# Designing a minibinder against a zinc resistance-associated protein homolog

The site on the zinc resistance-associated protein homolog of Nitratidesulfovibrio vulgaris poses a mixed chemical problem. Aromatic and aliphatic side chains lie among charged ones, so a binder must cover greasy surface without stranding polar groups away from water.

Target sequence: RGHGNYHGQGQMMGQAYEALTPEKQAKFDSLIDAFNTKVTPLRDKLWAKHTELNALSSNPNTKPEDIRKLTDEITALRTQYRTEAANLDASMQKEVGIKTHFATMGHRGMGGMGGGCGMMGGKGGMGSGMMQMHDGEGPHRGQNM

Starting minibinder, 63 residues: ESLREIAERMLRKLRRILRKRKSPVFRKFYRILKRFLEEGNFEAFAYEGYLSDMMNILRIVSQ

The predicted pose of the binder on its target:
Amino acid sequence: RGHGNYHGQGQMMGQAYEALTPEKQAKFDSLIDAFNTKVTPLRDKLWAKHTELNALSSNPNTKPEDIRKLTDEITALRTQYRTEAANLDASMQKEVGIKTHFATMGHRGMGGMGGGCGMMGGKGGMGSGMMQMHDGEGPHRGQNM
Amino acid sequence: ESLREIAERMLRKLRRILRKRKSPVFRKFYRILKRFLEEGNFEAFAYEGYLSDMMNILRIVSQ
């Protein structure tokens, strides 16, 4: 277990929730709830469009234009999701005093295990090929492989 | 490890957290995850970002 993954020094999630004051714990919970409220509609739309993309991609009569339009819509939703995740990371630092990485892990997690949008994989799994995330490339724990 | 196995492990962690503290947000996560397990919608669970977000949160809380 201790082989090549010695990247944990310094950035470990050692700011345990249990070490927070009750007020900071309540703030943490509130920020998470607000985040989920904001991204729930994005999650719903992303799943619906993912399903549609799979259907279009399986149909040999599908026009490339229709695929591109749909992947553009998915990319826009992923960008909105990533923005909210970055706002959460900033609020966690400012209001709770902990460093979190929702933006780097979250923007990459859409379909990451399933890879259902492989043809539009976008360098990181689900996002369309336009998801060239040059900044904030995530923690690089092999998830890009 | 399958998505089902990952979700079941996360559900066990959520149960432990909820036994120790009252948290409306984790209770909501518990209901969401349990519904995914009951319905078998594991691909949606991963694709929608619940999987990565809940894993991240559980890492922070379960330390």
């Amino acid at each position: 277990r201790g082989h090549g993954n010695y990247h944990g020094q310094g950035q470990m999630m050692g700011q345990a929730y249990e070490a927070l004051t009750p007020e900071k714990q309540a703030k943490f919970d509130s920020l998470i709830d607000a985040f989920n409220t904001k991204v729930t509609p994005l999650r719903d739309k992303l799943w619906a469009k993912h399903t549609e993309l799979n259907a279009l991609s399986s149909n040999p009569n599908t026009k490339p234009e229709d695929i591109r339009k749909l992947t553009d819509e998915i990319t826009a939703l992923r960008t909105q999701y990533r923005t909210e995740a970055a706002n959460l990371d900033a609020s966690m630092q400012k209001e709770v005093g902990i460093k979190t990485h929702f933006a780097t892990m979250g923007h990459r997690g859409m379909g990451g295990m399933g890879g259902g949008c492989g043809m539009m994989g976008g360098k990181g799994g689900m996002g369309s090929g336009m998801m060239q995330m040059h900044d904030g490339e995530g923690p690089h724990r092999g998830q890009n492989m | 490890e399958s998505l089902r196995e990952i979700a079941e492990r996360m559900l066990r962690k959520l149960r432990r957290i909820l036994r120790k503290r009252k948290s409306p947000v984790f209770r909501k996560f518990y209901r969401i995850l349990k519904r995914f397990l009951e319905e078998g919608n594991f691909e949606a669970f991963a694709y929608e970002g619940y999987l990565s977000d809940m894993m991240n949160i559980l890492r922070i809380v379960s330390q």

All structures here are computed, and so is every verdict on whether binding rises, falls or holds; nothing is measured. Each step makes substitutions in the parent sequence, meaning the best binder so far.

## Step 1: Ala44Leu/Tyr47Leu/Arg59Tyr

Binder Ala44 rests on target Trp47, binder Tyr47 lies against target Leu46, Trp47 and His50, and binder Arg59 grazes target Met13 and Met105. For this variant, the predicted strength of binding shrinks sharply. No reliable pose emerges, so contacts cannot show which substitution is responsible. The parent sequence stays.

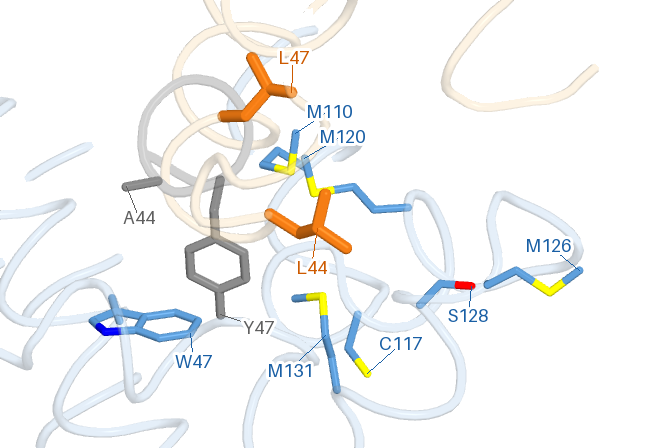
Tyr47Leu and Ala44Leu near target Trp47 and Met110, with old side chains in gray, new ones in orange and target residues in blue. Dashes in these pictures mark polar contacts in a single prediction; the text follows the consensus of the predictions, so the two can differ.

## Step 2: Glu48Gly/Ser52Pro/Asp53Glu

Binder Glu48 contacts target Arg43 and Trp47, with a backbone hydrogen bond to the arginine, while binder Ser52 skims target Met105 and Gly106. Binder Asp53 meets target Phe35, Arg43 (a salt bridge) and Tyr81 (a hydrogen bond). Per the model, the combination greatly lowers affinity, and it is dropped. The binder cannot be placed with confidence. Glycine and proline both tend to destabilize helices, which may contribute.

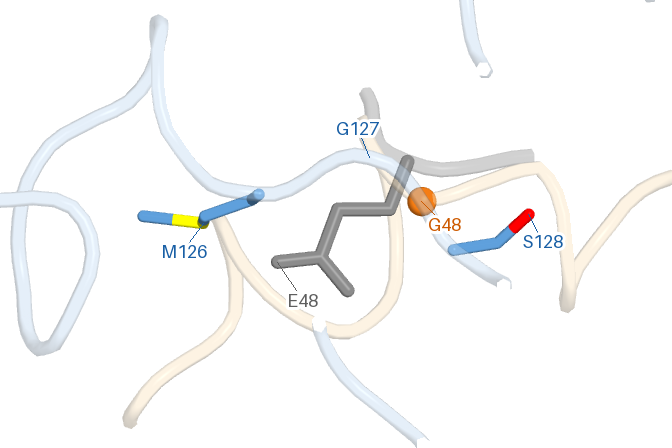
Glu48Gly, with the old binder overlaid on the new pose, beside target Met126, Gly127 and Ser128.

## Step 3: Ser52Gly

Ser52, in binder helix 4, has only glancing contact with target Met105 and Gly106. With Ser52Gly in place, the target is probably engaged less well than by the parent sequence, according to the model, and serine stays. Glycine brushes only target Gly106, while contacts appear elsewhere with target His134 and Met145. Any cost may come from a more flexible helix.

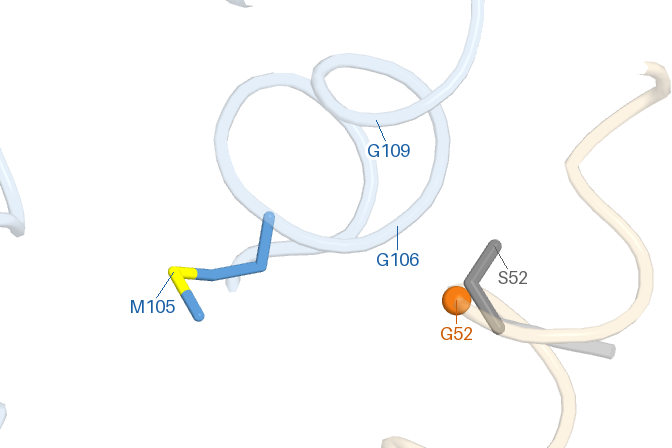
Ser52Gly beside target Met105, Gly106 and Gly109.

## Step 4: Lys28His/Ala44Phe/Gly49Tyr

Binder Lys28 forms a salt bridge with target Asp33, binder Ala44 touches target Trp47, and Gly49, in a binder loop, just reaches target Arg43 and Tyr81. For this variant, computed binding weakens greatly, and the set is discarded. There is no dependable pose to inspect. Crowding by two new rings and loss of the salt bridge are both plausible causes.

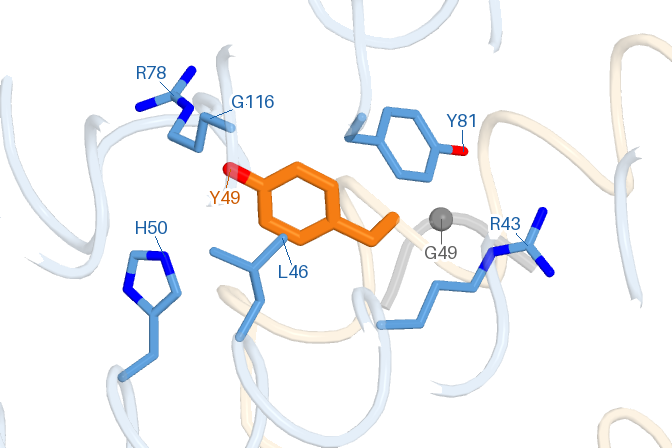
Gly49Tyr with target Arg43, Leu46, His50, Arg78 and Tyr81.

## Step 5: Ala44Thr/Tyr47Met/Arg59Tyr

Ala44 and Tyr47 of binder helix 3 both lean on target Trp47, and binder Arg59 lightly touches target Met13 and Met105. Per the model, these substitutions lower affinity steeply, leaving the parent sequence unchanged. The pose is again uncertain. Steps 1 and 5 both introduce Tyr59 and replace the binder's Ala44 and Tyr47, so the causes remain entangled.

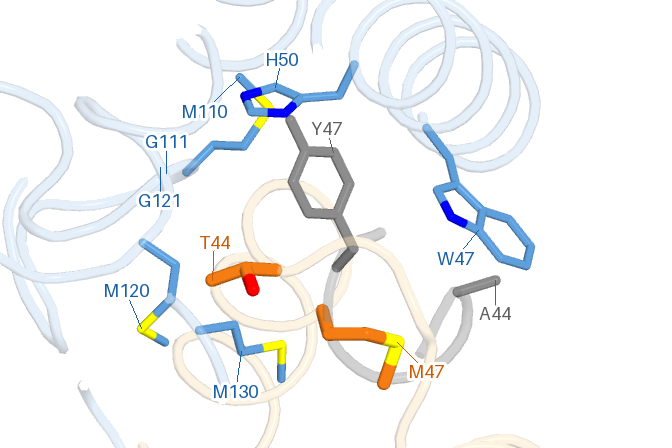
Tyr47Met and Ala44Thr with target Trp47, His50 and Met110.

## Step 6: Phe29Leu/Asp53Glu/Asn56Glu

Binder Phe29 sits against target Ile32 and Asn36, binder Asp53 against target Phe35, Arg43 and Tyr81, and binder Asn56 against target Phe102 and Met105. With these substitutions in place, the target is predicted to be engaged far better, and the variant becomes the parent sequence.

In a shifted pose, binder Glu53 keeps target Phe35 and the Arg43 salt bridge, adds target Phe102, and hydrogen-bonds to target Asn36 instead of Tyr81. Binder Glu56 hydrogen-bonds to both backbone and side chain of target His101, which also gains a bond from binder Arg59. Binder Leu29 scarcely reaches the target. The longer carboxylate side chains seem to build a better polar network, although no substitution can be credited alone.

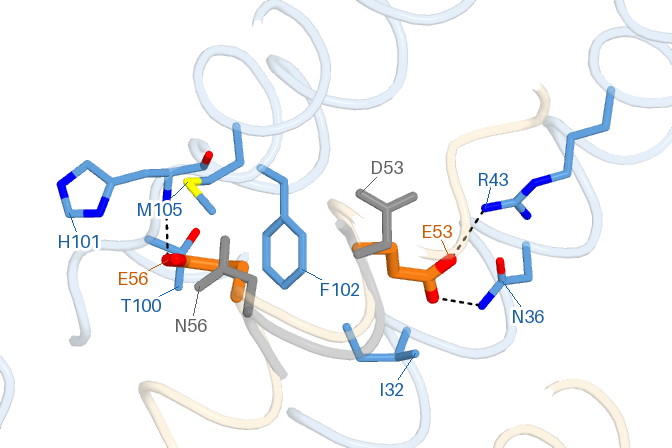
Asp53Glu and Asn56Glu with target Asn36, Arg43, His101 and Phe102.

## Step 7: Phe36Tyr/Ala44Gly/Met55Ile

Binder Phe36 has no lasting target contact, while binder Ala44 and Met55 rest on target Trp47 and Met105, respectively. For this variant, the modelled strength of binding shrinks, and it is set aside. The pose moves. In the binder, Tyr36 still lacks a partner, Ile55 keeps the methionine contact, and Gly44 almost loses the tryptophan. Removing alanine's methyl group may cost both packing and helix stability.

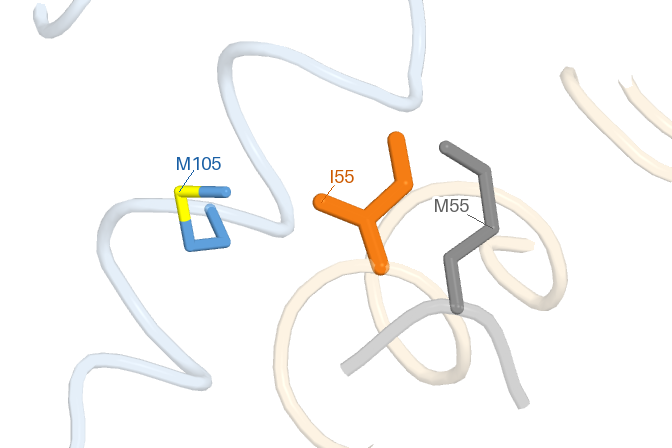
Met55Ile beside target Met105.

## Step 8: Tyr47Leu/Glu53Ala/Ile60Met

Binder Tyr47 covers target Leu46, Trp47 and His50; binder Glu53 bonds to target Asn36 and Arg43; and binder Ile60 meets target Phe28, Thr100 and Phe102. Per the model, affinity falls a long way, so the parent sequence stands. In the altered pose, binder Leu47 touches only target Arg43 and Leu46, binder Ala53 retains only target Phe102, and binder Met60 meets target Tyr17, Phe28 and Ile98. Losing a ring and a salt bridge together is a likely explanation.

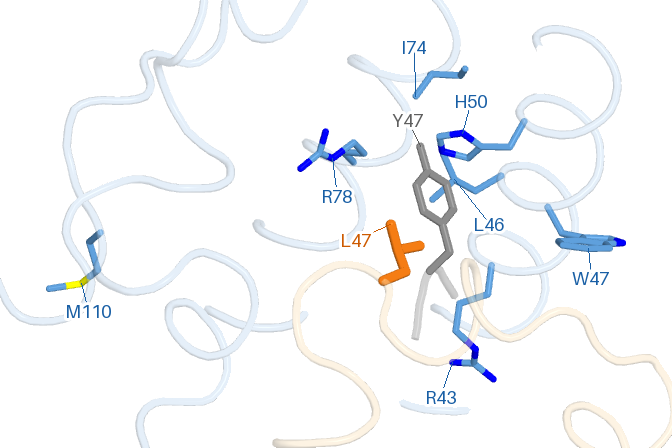
Tyr47Leu with target Arg43, Leu46, Trp47 and His50.

## Step 9: Glu48Asp

Binder Glu48 lies along target Arg43 and Trp47 and makes a backbone hydrogen bond to the arginine. With Glu48Asp in place, predicted engagement is far poorer than with the parent sequence, so glutamate stays. Aspartate contacts target Leu46 instead, and the repositioned binder loses the distant bond from its Ser23 to target Asp29. Since charge is conserved, glutamate's extra reach or greater helix preference probably matters.

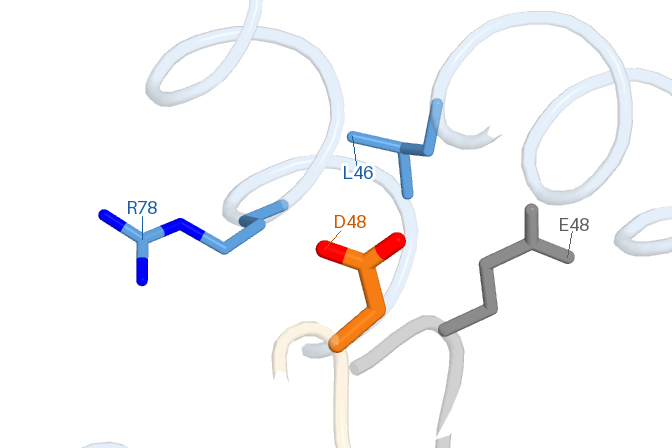
Glu48Asp, with the old binder overlaid on the new pose, near target Leu46 and Arg78.

## Step 10: Glu38Asp/Tyr47Pro/Ser52Gly

Binder Glu38 has no consistent partner on the target, binder Tyr47 covers the patch around target Trp47, and binder Ser52 touches target Met105. For this variant, binding is expected to weaken, and nothing is carried forward. Binder Pro47 contacts only target Arg43, binder Gly52 grazes the methionine, and the shifted pose loses the salt bridge to target Asp33. Proline removes the ring and may also distort binder helix 3.

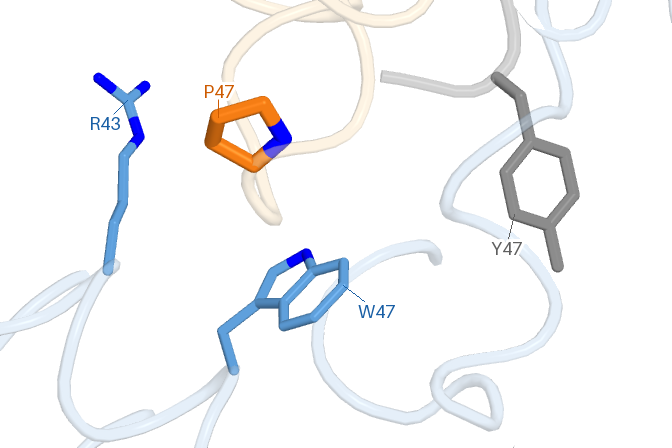
Tyr47Pro, with the old binder overlaid on the new pose, near target Arg43 and Trp47.

## Step 11: Arg21Trp/Tyr47Ile/Ile60Tyr

Binder Arg21 leans on target Tyr17, binder Tyr47 on target Leu46, Trp47 and His50, and binder Ile60 on target Phe28, Thr100 and Phe102. Per the model, the trio cuts affinity severely, and it is dropped. Binder Trp21 adds target Glu18 and Gln25, and binder Tyr60 bonds to the backbones of target Tyr17 and Lys99. Binder Ile47, however, has no stable contact, and its helix lets go of target Trp47. The new contacts apparently cannot repay that loss.

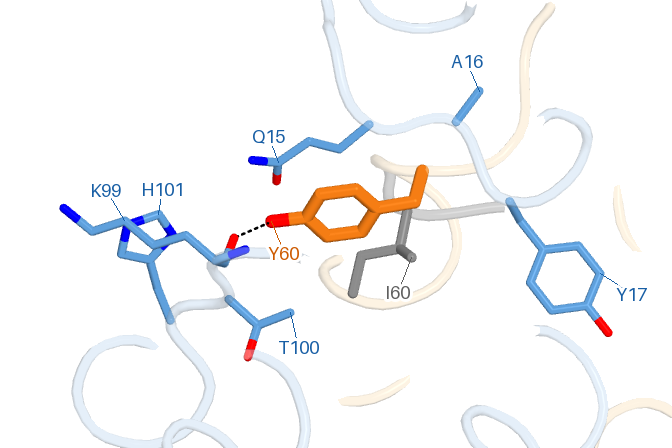
Ile60Tyr, with the old binder overlaid on the new pose, near target Gln15, Tyr17, Lys99 and Thr100.

## Step 12: Met55Leu

Met55 of binder helix 4 rests against target Met105. With Met55Leu in place, the modelled target is engaged worse than by the parent sequence, which is retained. Leucine makes no persistent contact, and the pose shifts, breaking a hydrogen bond to target Asp29. Methionine's long, flexible chain may fit here more easily, though isoleucine does keep the contact in step 7.

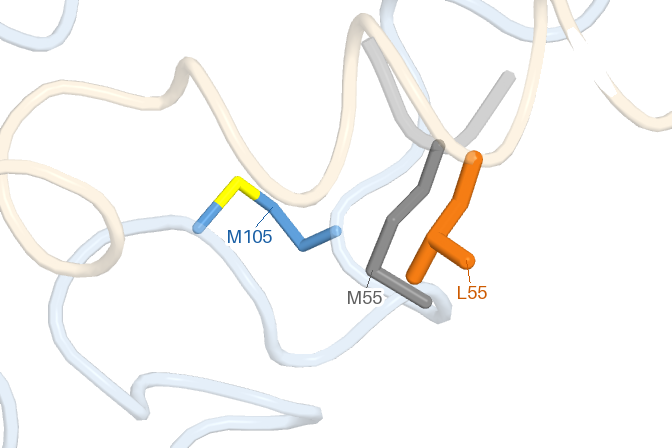
Met55Leu beside target Met105.

## Step 13: Tyr47Phe

Binder Tyr47 lies against target Leu46, Trp47 and His50. For the Tyr47Phe variant, the predicted strength of binding grows slightly, making it the parent sequence. Phenylalanine keeps those partners and adds target Arg78, while binder Val61 regains target Phe28. The ring appears to do the main work, with the hydroxyl dispensable.

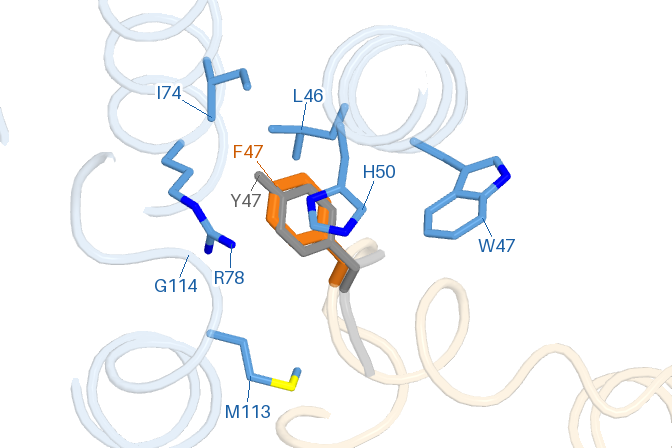
Tyr47Phe with target Leu46, Trp47, His50 and Arg78.

## Step 14: Ala44Arg/Glu53Tyr/Gln63Asn

Binder Ala44 touches target Trp47, binder Glu53 engages target Phe35, Asn36, Arg43 and Phe102, and binder Gln63 meets target Gly14 and Gln15. Per the model, this set lowers affinity, and it is not kept. Binder Arg44 adds a salt bridge to target Asp44, and binder Asn63 bonds to the backbone of target Gly14. Binder Tyr53 gains target Ile32 but gives up the salt bridge to target Arg43, a loss that may outweigh the additions.

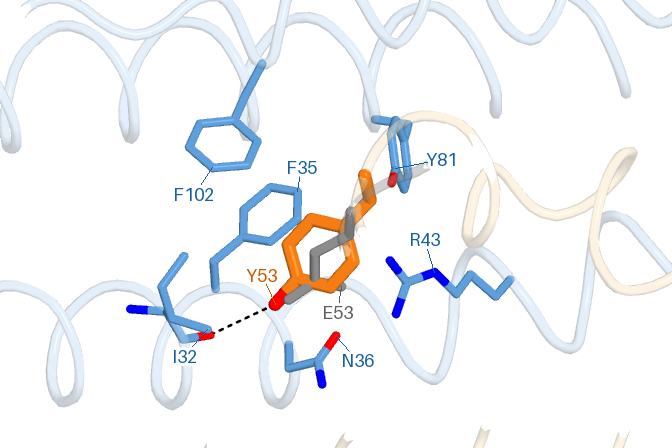
Glu53Tyr with target Ile32, Phe35, Asn36, Arg43 and Phe102.

## Step 15: Arg59Trp

Binder Arg59 hydrogen-bonds to target His101. With Arg59Trp in place, computed engagement is far worse, and arginine stays. No trustworthy pose results. A rigid indole presumably cannot stand in for a flexible, charged hydrogen-bond donor, which also casts suspicion on Arg59Tyr in steps 1 and 5.

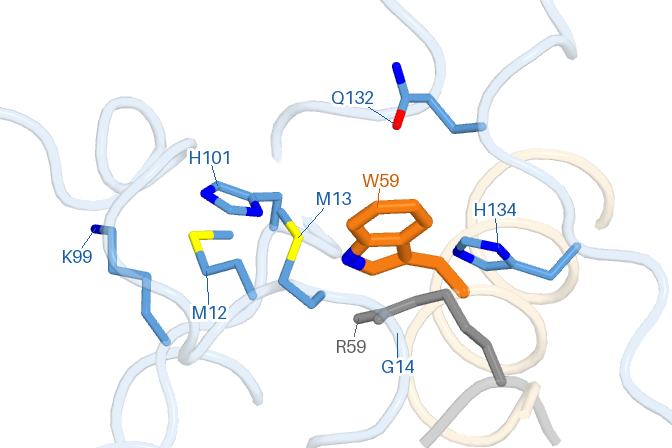
Arg59Trp with target Met13, Lys99 and His101.

## Step 16: Glu48Lys

Binder Glu48 contacts target Arg43 and Trp47. For the Glu48Lys variant, predicted binding diminishes, and the parent sequence holds. The binder moves, and its lysine lands on target Met113. Repulsion from target Arg43 is plausible, although step 9 suggests that negative charge alone is insufficient.

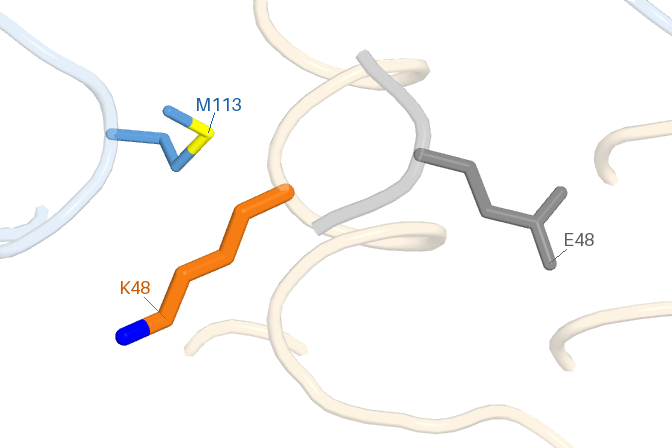
Glu48Lys, with the old binder overlaid on the new pose, beside target Met113.

## Step 17: Phe42Tyr/Phe47Tyr/Ser62Leu

Binder Phe42 and Ser62 lack regular target contacts, while binder Phe47 meets target Leu46, Trp47, His50 and Arg78. Per the model, the combination boosts affinity slightly, and it is adopted. Restored binder Tyr47 keeps those partners and hydrogen-bonds to target Arg78. Binder Leu62 brushes target Met13 and Gly14, and binder Tyr42 has no steady partner. Because step 13 slightly favors phenylalanine, the gain cannot simply be assigned to the new hydrogen bond.

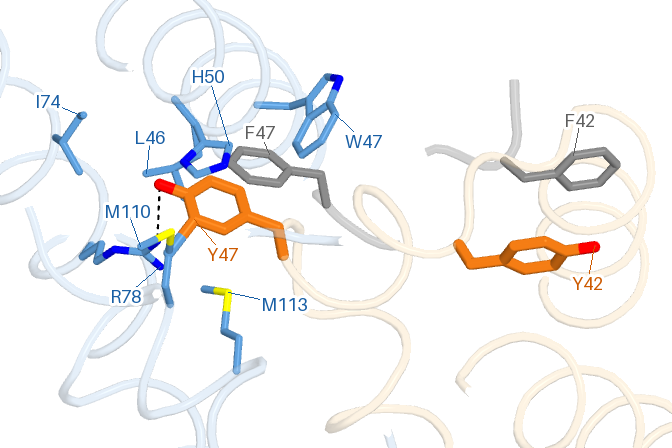
Phe47Tyr and Phe42Tyr with target Leu46, Trp47, His50 and Arg78.

## What this target wants

The best design is that of step 17, predicted to bind far better than the start and with a confidently modelled interface. Its net substitutions are Phe29Leu/Phe42Tyr/Asp53Glu/Asn56Glu/Ser62Leu.

Final sequence: ESLREIAERMLRKLRRILRKRKSPVFRKLYRILKRFLEEGNYEAFAYEGYLSEMMEILRIVLQ

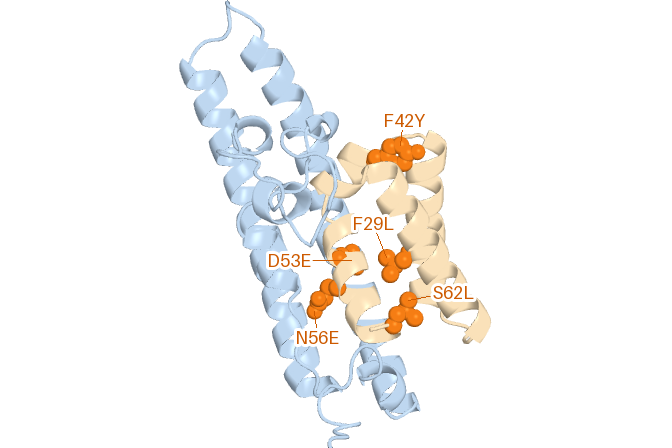
The final complex, with the target pale blue, the binder pale orange and side chains that differ from the start as orange spheres.

On binder helix 3, the predictions favor phenylalanine or tyrosine at position 47, against target Leu46, Trp47, His50 and Arg78. They also favor glutamate at binder position 48, across target Arg43 and Trp47. On helix 4 they favor a polar network, with binder Glu53 reaching target Asn36 and Arg43, and binder Glu56 and Arg59 holding target His101. Binder Val25, Phe26, Ile57, Ile60 and Val61 supply hydrophobic cover for target Tyr17, Phe28, Ile32 and Phe102.

Single substitutions in the binder argue against aspartate or lysine at 48, leucine at 55, tryptophan at 59 and probably glycine at 52. Replacing binder Ala44, removing the ring at 47 or removing the acid at 53 is also disfavored, though only in combinations. In these predictions, extra contacts elsewhere do not compensate for disturbing the hold on target Arg43 and Trp47.